The target was an RxLR effector protein from the plant pathogen Phytophthora rubi, or possibly one domain of it. Its site was a largely helical surface with exposed hydrophobic side chains among polar and charged ones, and the binder was an antibody Fv.

Target sequence: MSTLTSHHDDESLAKLIRAAKDVKETEKMASDLQKAQVSNWFVLKESPTDVKKWLGVKGKPSDTAEGLLYQRYVNDYEKVFGKLE

Starting design: VH: DVQLQESGPSLVKPSQTLSLTCSVTGDSTGIDLWSWIRKFPGNRLEYMGYVSQGGATEYNPSLKSRISITRDTSKNQYYLDLNSVTTEDTATYYCANILQDYWGQGTLVTVSA VL: DIVLTQSPATLSVTPGNSVSLSCRASQSIKNRLHWYQQKSHESPRLLIKFASQLESGIPSRFSGSGSGTDFTLSINSVETEDFGMYFCQQRTLDSNTFGGGTKLEIK

In silico complex, binder last:
């Protein structure tokens, strides 16, 4: 069973993970957890719109780690499920 | 690019558990999700399910009671367990990424007394 | 689950001629239909995605059409390397199934 049971839990956990990436001692673990979380969102078929919000990429450079993860998610989502609109 | 290789026994007895390993090498450009597909002797293909790096799974409903797909991310290996097999589970088993543009070579598993 | 019915089961053709392969879905899948080729002793290869989008590296003699429930894979001027099995696959959010396949063989 996934540890991500609601969208509020998803967003809150994503914020914690991003914050942990700013701390040297937890940076590696948080990066791995972020990738795992994104992969689980794909299994749950979470929309790219929600993933964009949860990764916190709005208004930020597209070449950040989160920006790159979001782009990979959108590309794969569209290849498997097609464009949403 | 990625390379996938299936491994495991080629012969399994009825009622036992069929267990296979998919070893993945190379760099993925997509989300790391790995699936199992099988091809029966009559050339019918069946999607079995997939697992994410985070451990979430999705299974074909027809197999849900018997299937388990797991992973060991430190080894970059993904595992298929199919319980309570019968001769109808004789097939070539493939692992593939979720986009199905990278496939292993397949491994034939025969279920026979 | 969504059933895909491919016809014919076997199609014999002389190289140079054109063929069309049919895939029919048991309910509308919009354009979420993909085509694969599998030659003897090889893994499947993706040809067409989303009914009509040619995959990179696939010869332009392959094309796809259709939407909803009726889909067609066309091969213009079949070459000897094209013989083998052809499968359609649908991937909706709730379902992932393959058709029964069409064998393309030399006449």
């Amino acid at each position: 069973m996934s540890t991500l049971t609601s969208h509020h839990d998803d967003e809150s956990l994503a914020k914690l993970i991003r914050a942990a990436k700013d701390v040297k001692e937890t940076e590696k673990m948080a990066s791995d957890l972020q990738k795992a979380q994104v992969s689980n969102w794909f299994v749950l078929k979470e929309s790219p719109t929600d993933v964009k919000k949860w990764l916190g990429v709005k208004g930020k450079p597209s070449d950040t780690a989160e920006g790159l993860l979001y782009q990979r998610y959108v590309n794969d989502y569209e290849k498997v499920f097609g464009k949403l609109e | 690019d990625v390379q996938l290789q299936e491994s495991g026994p080629s012969l399994v007895k009825p009622s036992q558990t069929l267990s296979l390993t998919c070893s993945v090498t190379g760099d993925s450009t997509g989300i790391d999700l790995w699936s199992w597909i099988r091809k029966f002797p009559g050339n019918r293909l069946e999607y079995m399910g997939y697992v994410s790096q985070g451990g979430a799974t999705e299974y074909n409903p027809s197999l849900k009671s018997r299937i388990s797909i797991t992973r060991d991310t430190s080894k970059n290996q993904y595992y298929l367990d199919l319980n309570s097999v019968t001769t109808e589970d004789t097939a070539t088993y493939y692992c593939a990424n979720i986009l199905q543009d990278y496939w292993g070579q397949g491994t034939l598993v025969t279920v026979s007394a | 689950d969504i059933v895909l019915t491919q016809s014919p089961a076997t199609l014999s053709v002389t190289p140079g001629n054109s063929v069309s392969l049919s895939c029919r879905a048991s309910q509308s899948i919009k354009n979420r239909l993909h085509w694969y080729q599998q030659k003897s002793h090889e893994s499947p290869r993706l040809l067409i995605k989303f009914a009509s989008q040619l995959e990179s590296g696939i010869p332009s003699r392959f094309s796809g059409s259709g939407s909803g429930t009726d889909f067609t894979l066309s091969i213009n001027s079949v070459e000897t390397e094209d013989f083998g099995m052809y499968f359609c696959q649908q991937r909706t959010l709730d379902s992932n199934t393959f058709g029964g396949g069409t064998k393309l063989e030399i006449k």

Residues are numbered sequentially along each chain; binder residues are marked VH or VL, and unmarked residues belong to the target. All structures and binding outcomes described here were predicted by computation, not measured.

In the starting model, VH CDR1 lay against Phe42, Arg72 and Asp76, while VH CDR2 followed Ser39, Asn40 and Val43 and formed a salt bridge with Lys45. VH CDR3 and the VL loops covered Lys79 through Gly82.

The first step combined VH G54I, VH A56V and VL K30G, and was predicted to weaken binding. The backbones of VH Gly54 and VH Ala56 had hydrogen-bonded to Ser39 and Asn40, respectively, whereas VL Lys30 had no steady contact. The variant could not be placed reliably on the target. Branched side chains may have crowded this closely fitting VH loop.

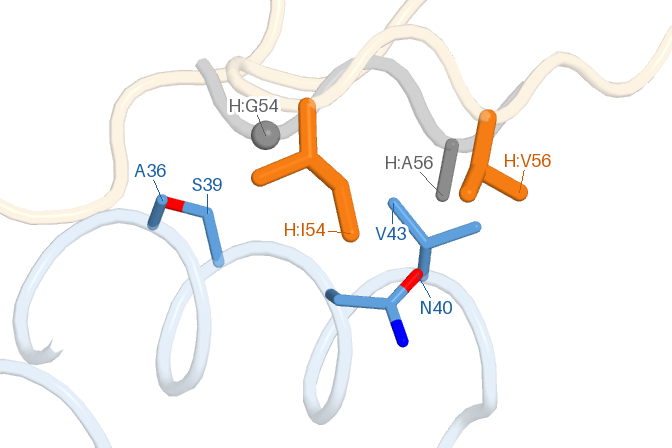
VH G54I and VH A56V near target Ser39, Asn40 and Val43, with old side chains in gray, new ones in orange and target residues in blue. In every panel, a dashed line is a polar contact in that particular model; some don't hold up in repeat predictions, and the text doesn't count them.

With VH T29Q, S52W and G54Q, predicted affinity also decreased. VH Thr29 and VH Gly54 had made backbone hydrogen bonds, and VH Ser52 had rested against Ser39 while hydrogen-bonding to Asn40. No dependable pose emerged, but tryptophan would plausibly struggle to fit a space occupied by serine.

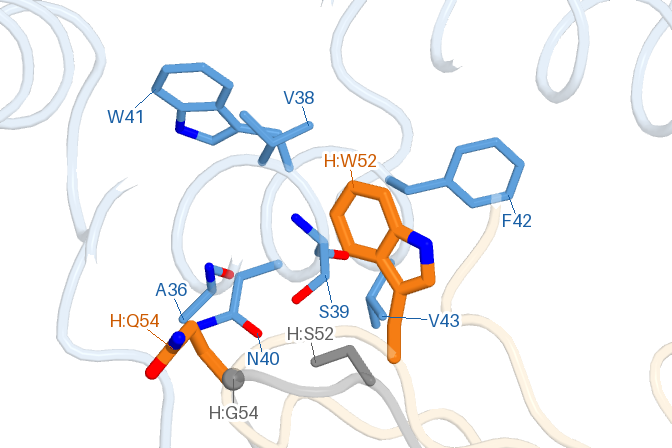
VH S52W and VH G54Q overlaid on the earlier pose, beside target Ser39, Asn40, Phe42 and Val43.

The variant carrying VH T29S, Q53R and G54V was expected to be a weaker binder. The original residues had used their backbones to bond to Arg72 or Ser39, and the new contacts were uncertain. Side-chain mutations can disturb such bonds by changing a loop's shape, particularly when they replace glycine.

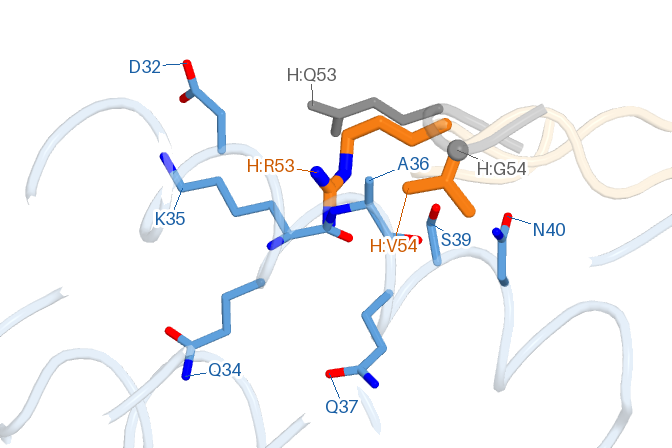
VH G54V and VH Q53R overlaid on the earlier pose, near target Lys35, Ala36 and Ser39.

Next, VH T29S, A56V and E58D were together predicted to be neutral. VH Ser29 kept the backbone bond to Arg72. VH Val56 extended its packing to Leu44 but lost the backbone bond to Asn40, and the shorter VH Asp58 gave up the salt bridge to Lys45. Added packing may have offset the lost polar contacts, and the starting design was retained.

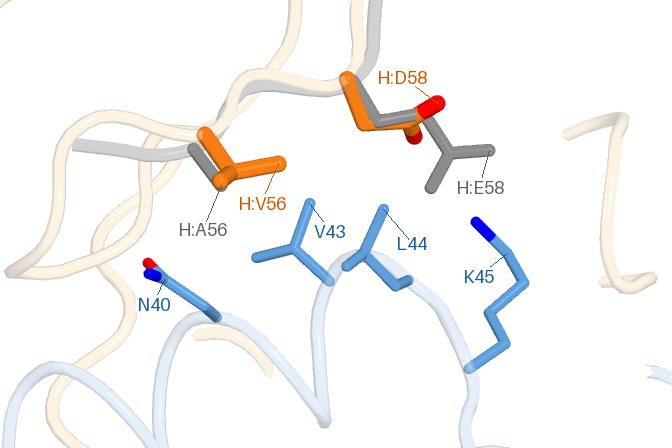
VH A56V and VH E58D with target Asn40, Val43, Leu44 and Lys45.

Introducing VH G30Y, VH L99Y and VL L93W was predicted to weaken binding greatly. VH Gly30 had bonded to Arg72, VH Leu99 had lain against Lys79 and Val80, and VL Leu93 against Lys45 and Phe81. The aromatic replacements may have been too bulky, although without a reliable pose none could be singled out.

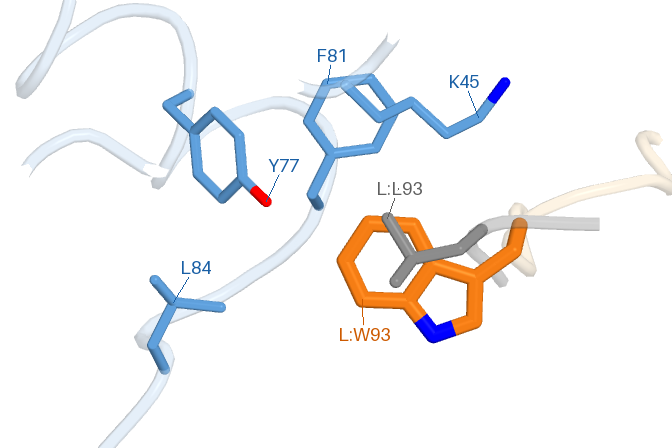
VL L93W among target Lys45, Tyr77, Phe81 and Leu84.

The pair VH I31S and G55D left predicted affinity about the same and was not kept. VH Ile31 had packed broadly across Ser39, Phe42, Arg72, Tyr73 and Asp76; serine instead made backbone hydrogen bonds to Asn75 and Lys79. VH Asp55 only grazed the target. The binder shifted and gained a salt bridge from VH Asp32 to Lys79, which may have compensated for the lost packing.

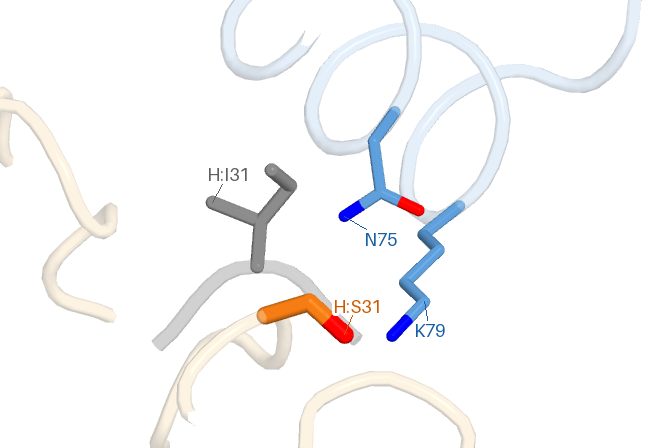
VH I31S near target Asn75 and Lys79, with the old binder overlaid on the new pose.

The following step made VH T29D, VH Q53L and VL L93P, and was predicted to strengthen binding. VH Leu53 exchanged a backbone bond to Ser39 for packing against Lys35, whose long side chain offers a nonpolar surface. VL Pro93 stayed against Lys45 and Phe81, though without the backbone bond to Lys45, and VH Asp29 only brushed Arg72. Proline may have stiffened its loop, but the contacts did not clearly explain the gain. This became the best design so far.

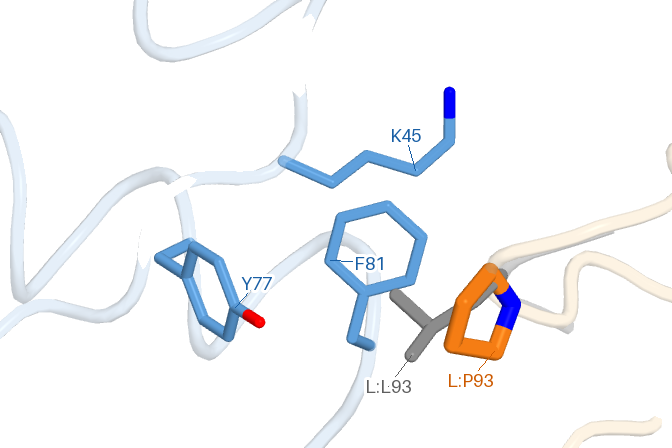
VL L93P beside target Lys45, Tyr77 and Phe81.

On that background, VH L33G and G54L were predicted to be strongly deleterious. The first removed a side chain that had covered Phe42, and the second added bulk where the backbone had bonded to Ser39. Either a cavity or crowding could have been responsible, as the model settled on no clear pose.

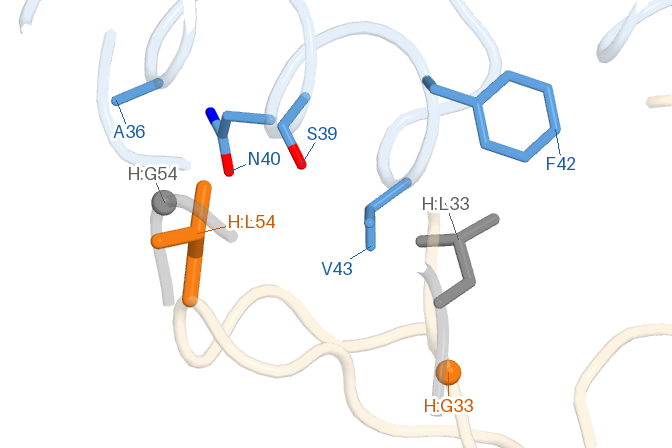
VH G54L and VH L33G with target Ser39, Asn40, Phe42 and Val43.

VH G30D with VL P93M was predicted to be harmless, but offered no advantage and was not adopted. VH Asp30 made a backbone bond to Arg72, which the glycine had by then scarcely touched. VL Met93 packed against Lys45 and Phe81 as proline had, suggesting that this position accepted different nonpolar side chains of moderate size.

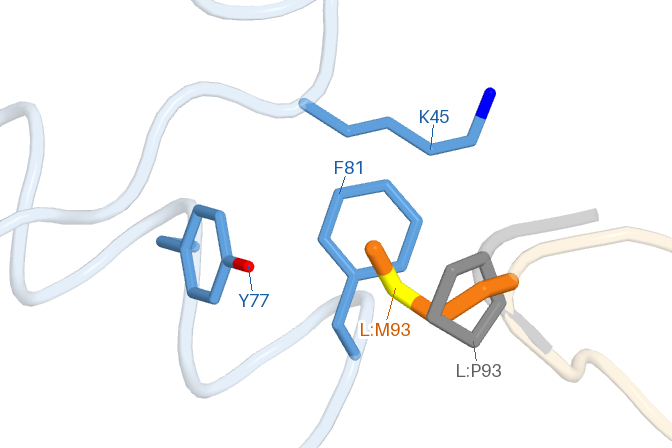
VL P93M beside target Lys45, Tyr77 and Phe81.

When VH Y50E, VH G55D and VL F50W were combined, predicted affinity decreased. VH Tyr50 had contacted Val43, VH Gly55 had been peripheral, and VL Phe50 had lain over Lys79, Phe81 and Gly82. The new arrangement was uncertain, but a carboxylate may have suited the valine poorly, or the larger indole may not have fitted.

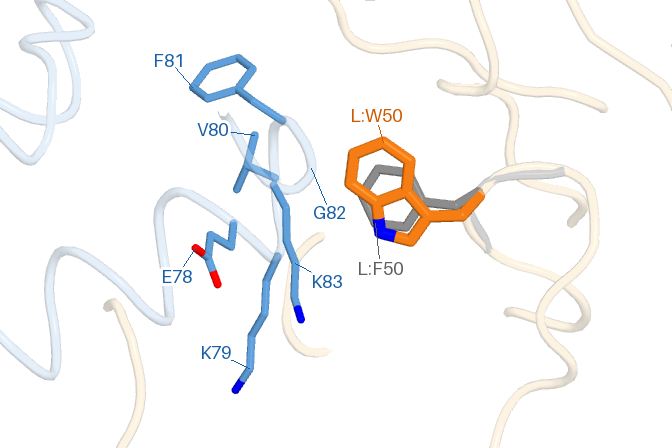
VL F50W overlaid on the earlier pose, along target Glu78 through Lys83.

Mutations VH L33S and VL R32M gave what was expected to be a much weaker binder, with no trustworthy pose. Serine was probably too small and polar to replace leucine against Phe42. Methionine, meanwhile, lacks the side-chain donors with which VL Arg32 could hydrogen-bond to the backbone of Phe81.

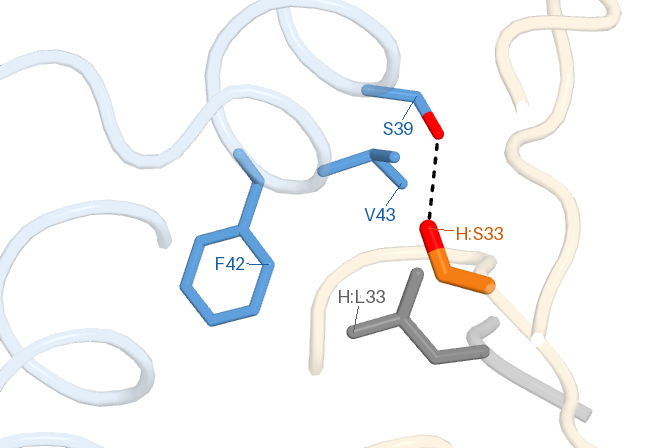
VH L33S facing target Ser39, Phe42 and Val43.

The combination of VH S52H and G54V was predicted to be very harmful. Both mutations enlarged small residues that had hydrogen-bonded to Asn40 or Ser39. The new contacts could not be established, but the result again suggested little spare room between VH CDR2 and this helix.

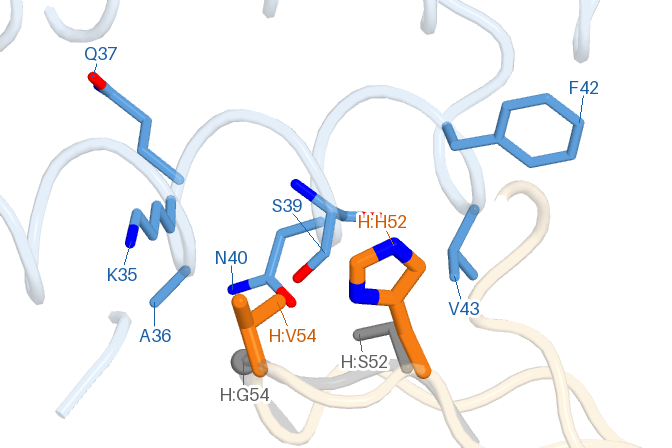
VH S52H and VH G54V overlaid on the earlier pose, near target Ala36, Ser39, Asn40 and Val43.

With VH D32T, Y50R and E58D, predicted affinity increased. VH Thr32 lightly touched Ser39, where aspartate had made no steady contact. VH Arg50 took over the packing against Val43, and VH Asp58 this time preserved the salt bridge to Lys45. Although VH Leu53 left Lys35, VH Leu33 and VH Ser52 gained contact with Val43, and VH Ile98 with Phe42. The benefit may therefore have come from a closer fit around this hydrophobic patch. All three mutations were carried forward.

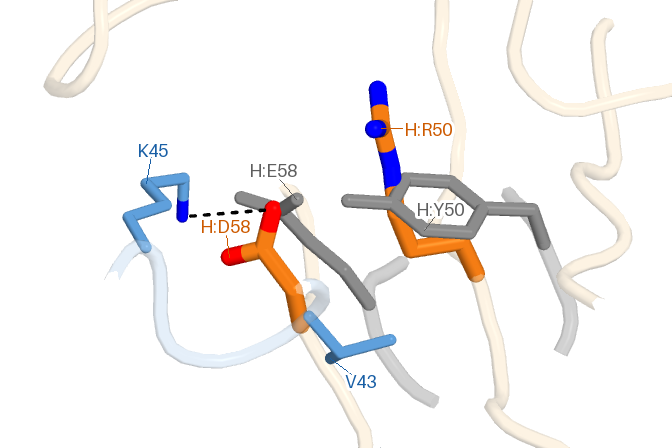
VH Y50R and VH E58D with target Val43 and Lys45.

Adding VH G54V and D58N to the new design was predicted to weaken binding sharply. Valine replaced the glycine bonded to Ser39, and asparagine removed the charge that had paired with Lys45. Both were plausible causes, and no reliable structure was available to distinguish them.

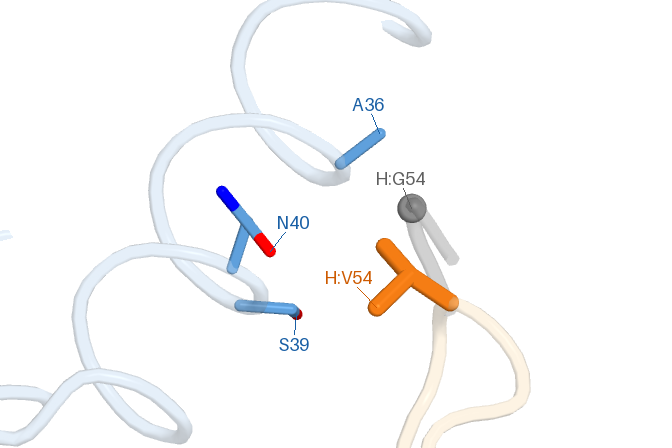
VH G54V near target Ala36, Ser39 and Asn40.

The step pairing VH L33Y with VL T92I was predicted to be beneficial. VH Tyr33 kept leucine's contacts with Phe42 and Val43, reached Ser39 and hydrogen-bonded to Asp76. Nearby, VH Asp29 gained a salt bridge with Arg72, and VH Ile31 gained packing against Lys35 and a backbone bond to Arg72. VL Ile92, like threonine before it, only skimmed Phe81. Tyrosine, whose ring and hydroxyl suit a hydrophobic patch bordered by an acid, seemed the likelier contributor, but was not tested alone. Both mutations entered the best design so far.

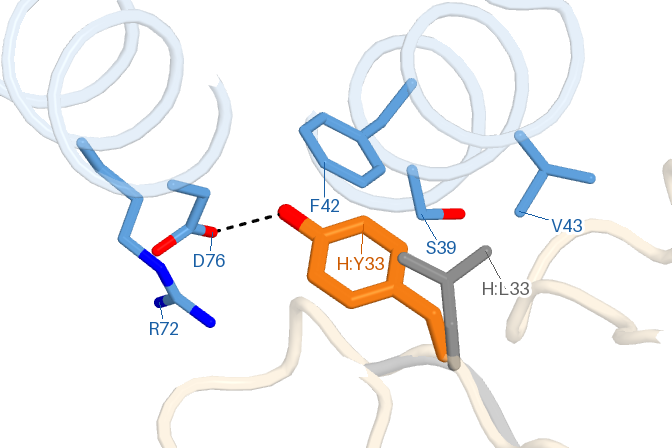
VH L33Y among target Ser39, Phe42, Val43, Arg72 and Asp76.

After VH R50L, VH D58N and VL P93R, predicted affinity decreased greatly. VH Leu50 still met Val43, but VH Asn58 lost the salt bridge to Lys45. VL Arg93 retained a backbone bond to Lys45, which proline also made by this stage, yet lost the packing against Lys45 and Phe81. The salt bridge from VH Asp29 to Arg72 disappeared too. A more positive environment probably suited Lys45 poorly, despite its new salt bridge with VL Asp94.

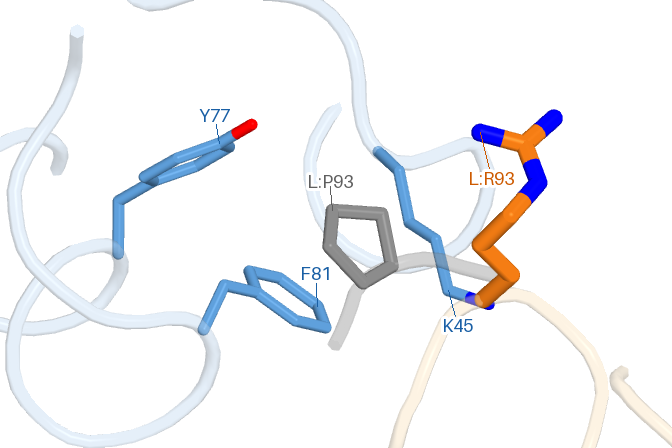
VL P93R beside target Lys45, Tyr77 and Phe81.

VH G54A together with VL P93Q was predicted to be highly deleterious, and the variant had no well-defined pose. Even a methyl group may have disturbed the approach of VH Gly54 to Ser39, although polar glutamine could equally have been a poor substitute for proline against Lys45 and Phe81.

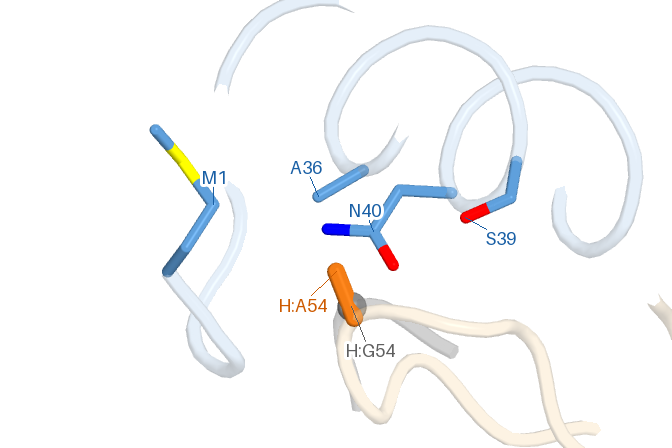
VH G54A near target Ala36, Ser39 and Asn40.

The best design overall carried VH T29D, D32T, L33Y, Y50R, Q53L and E58D, with VL T92I and L93P. It was expected to be a much stronger binder than the starting design, and its interface was modelled with confidence.

Final design: VH: DVQLQESGPSLVKPSQTLSLTCSVTGDSDGITYWSWIRKFPGNRLEYMGRVSLGGATDYNPSLKSRISITRDTSKNQYYLDLNSVTTEDTATYYCANILQDYWGQGTLVTVSA VL: DIVLTQSPATLSVTPGNSVSLSCRASQSIKNRLHWYQQKSHESPRLLIKFASQLESGIPSRFSGSGSGTDFTLSINSVETEDFGMYFCQQRIPDSNTFGGGTKLEIK

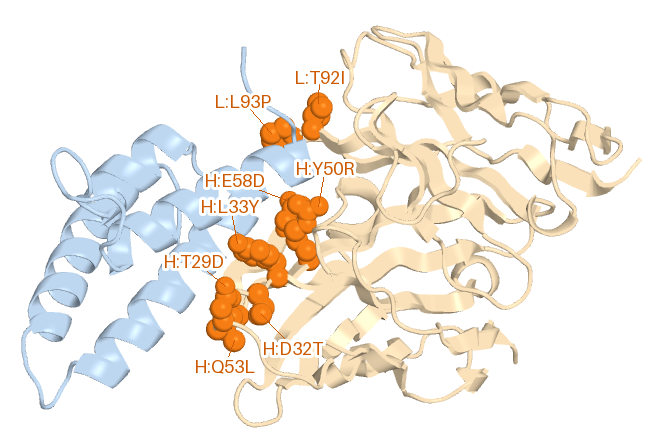
The final complex, with the target in pale blue, the binder in pale orange and side chains that differ from the start as orange spheres.

Taken together, the predictions favored covering the target's hydrophobic patches while pairing the polar groups at their edges. Around Phe42 and Val43, this meant an aromatic residue able to bond to Asp76 at VH 33, supported by packing from VH Ile31, VH Arg50 and VH Ile98. Around Val80 and Phe81, it meant nonpolar residues at VH 99 and VL 50, a hydrogen-bond donor at VL 32, and proline or a moderately sized nonpolar residue at VL 93. Acidic residues at VH 29 and VH 58 complemented Arg72 and Lys45, while small residues at VH 52 and VH 54 appeared to let the loop bond closely to Ser39 and Asn40.

The predictions most consistently disfavored variants that replaced VH Gly54. They also went against those that enlarged VH Ser52, shrank VH 33, neutralized VH 58, or put a very bulky or polar side chain at VL 93. Because every mutation was made alongside others, these preferences remained inferences from combinations.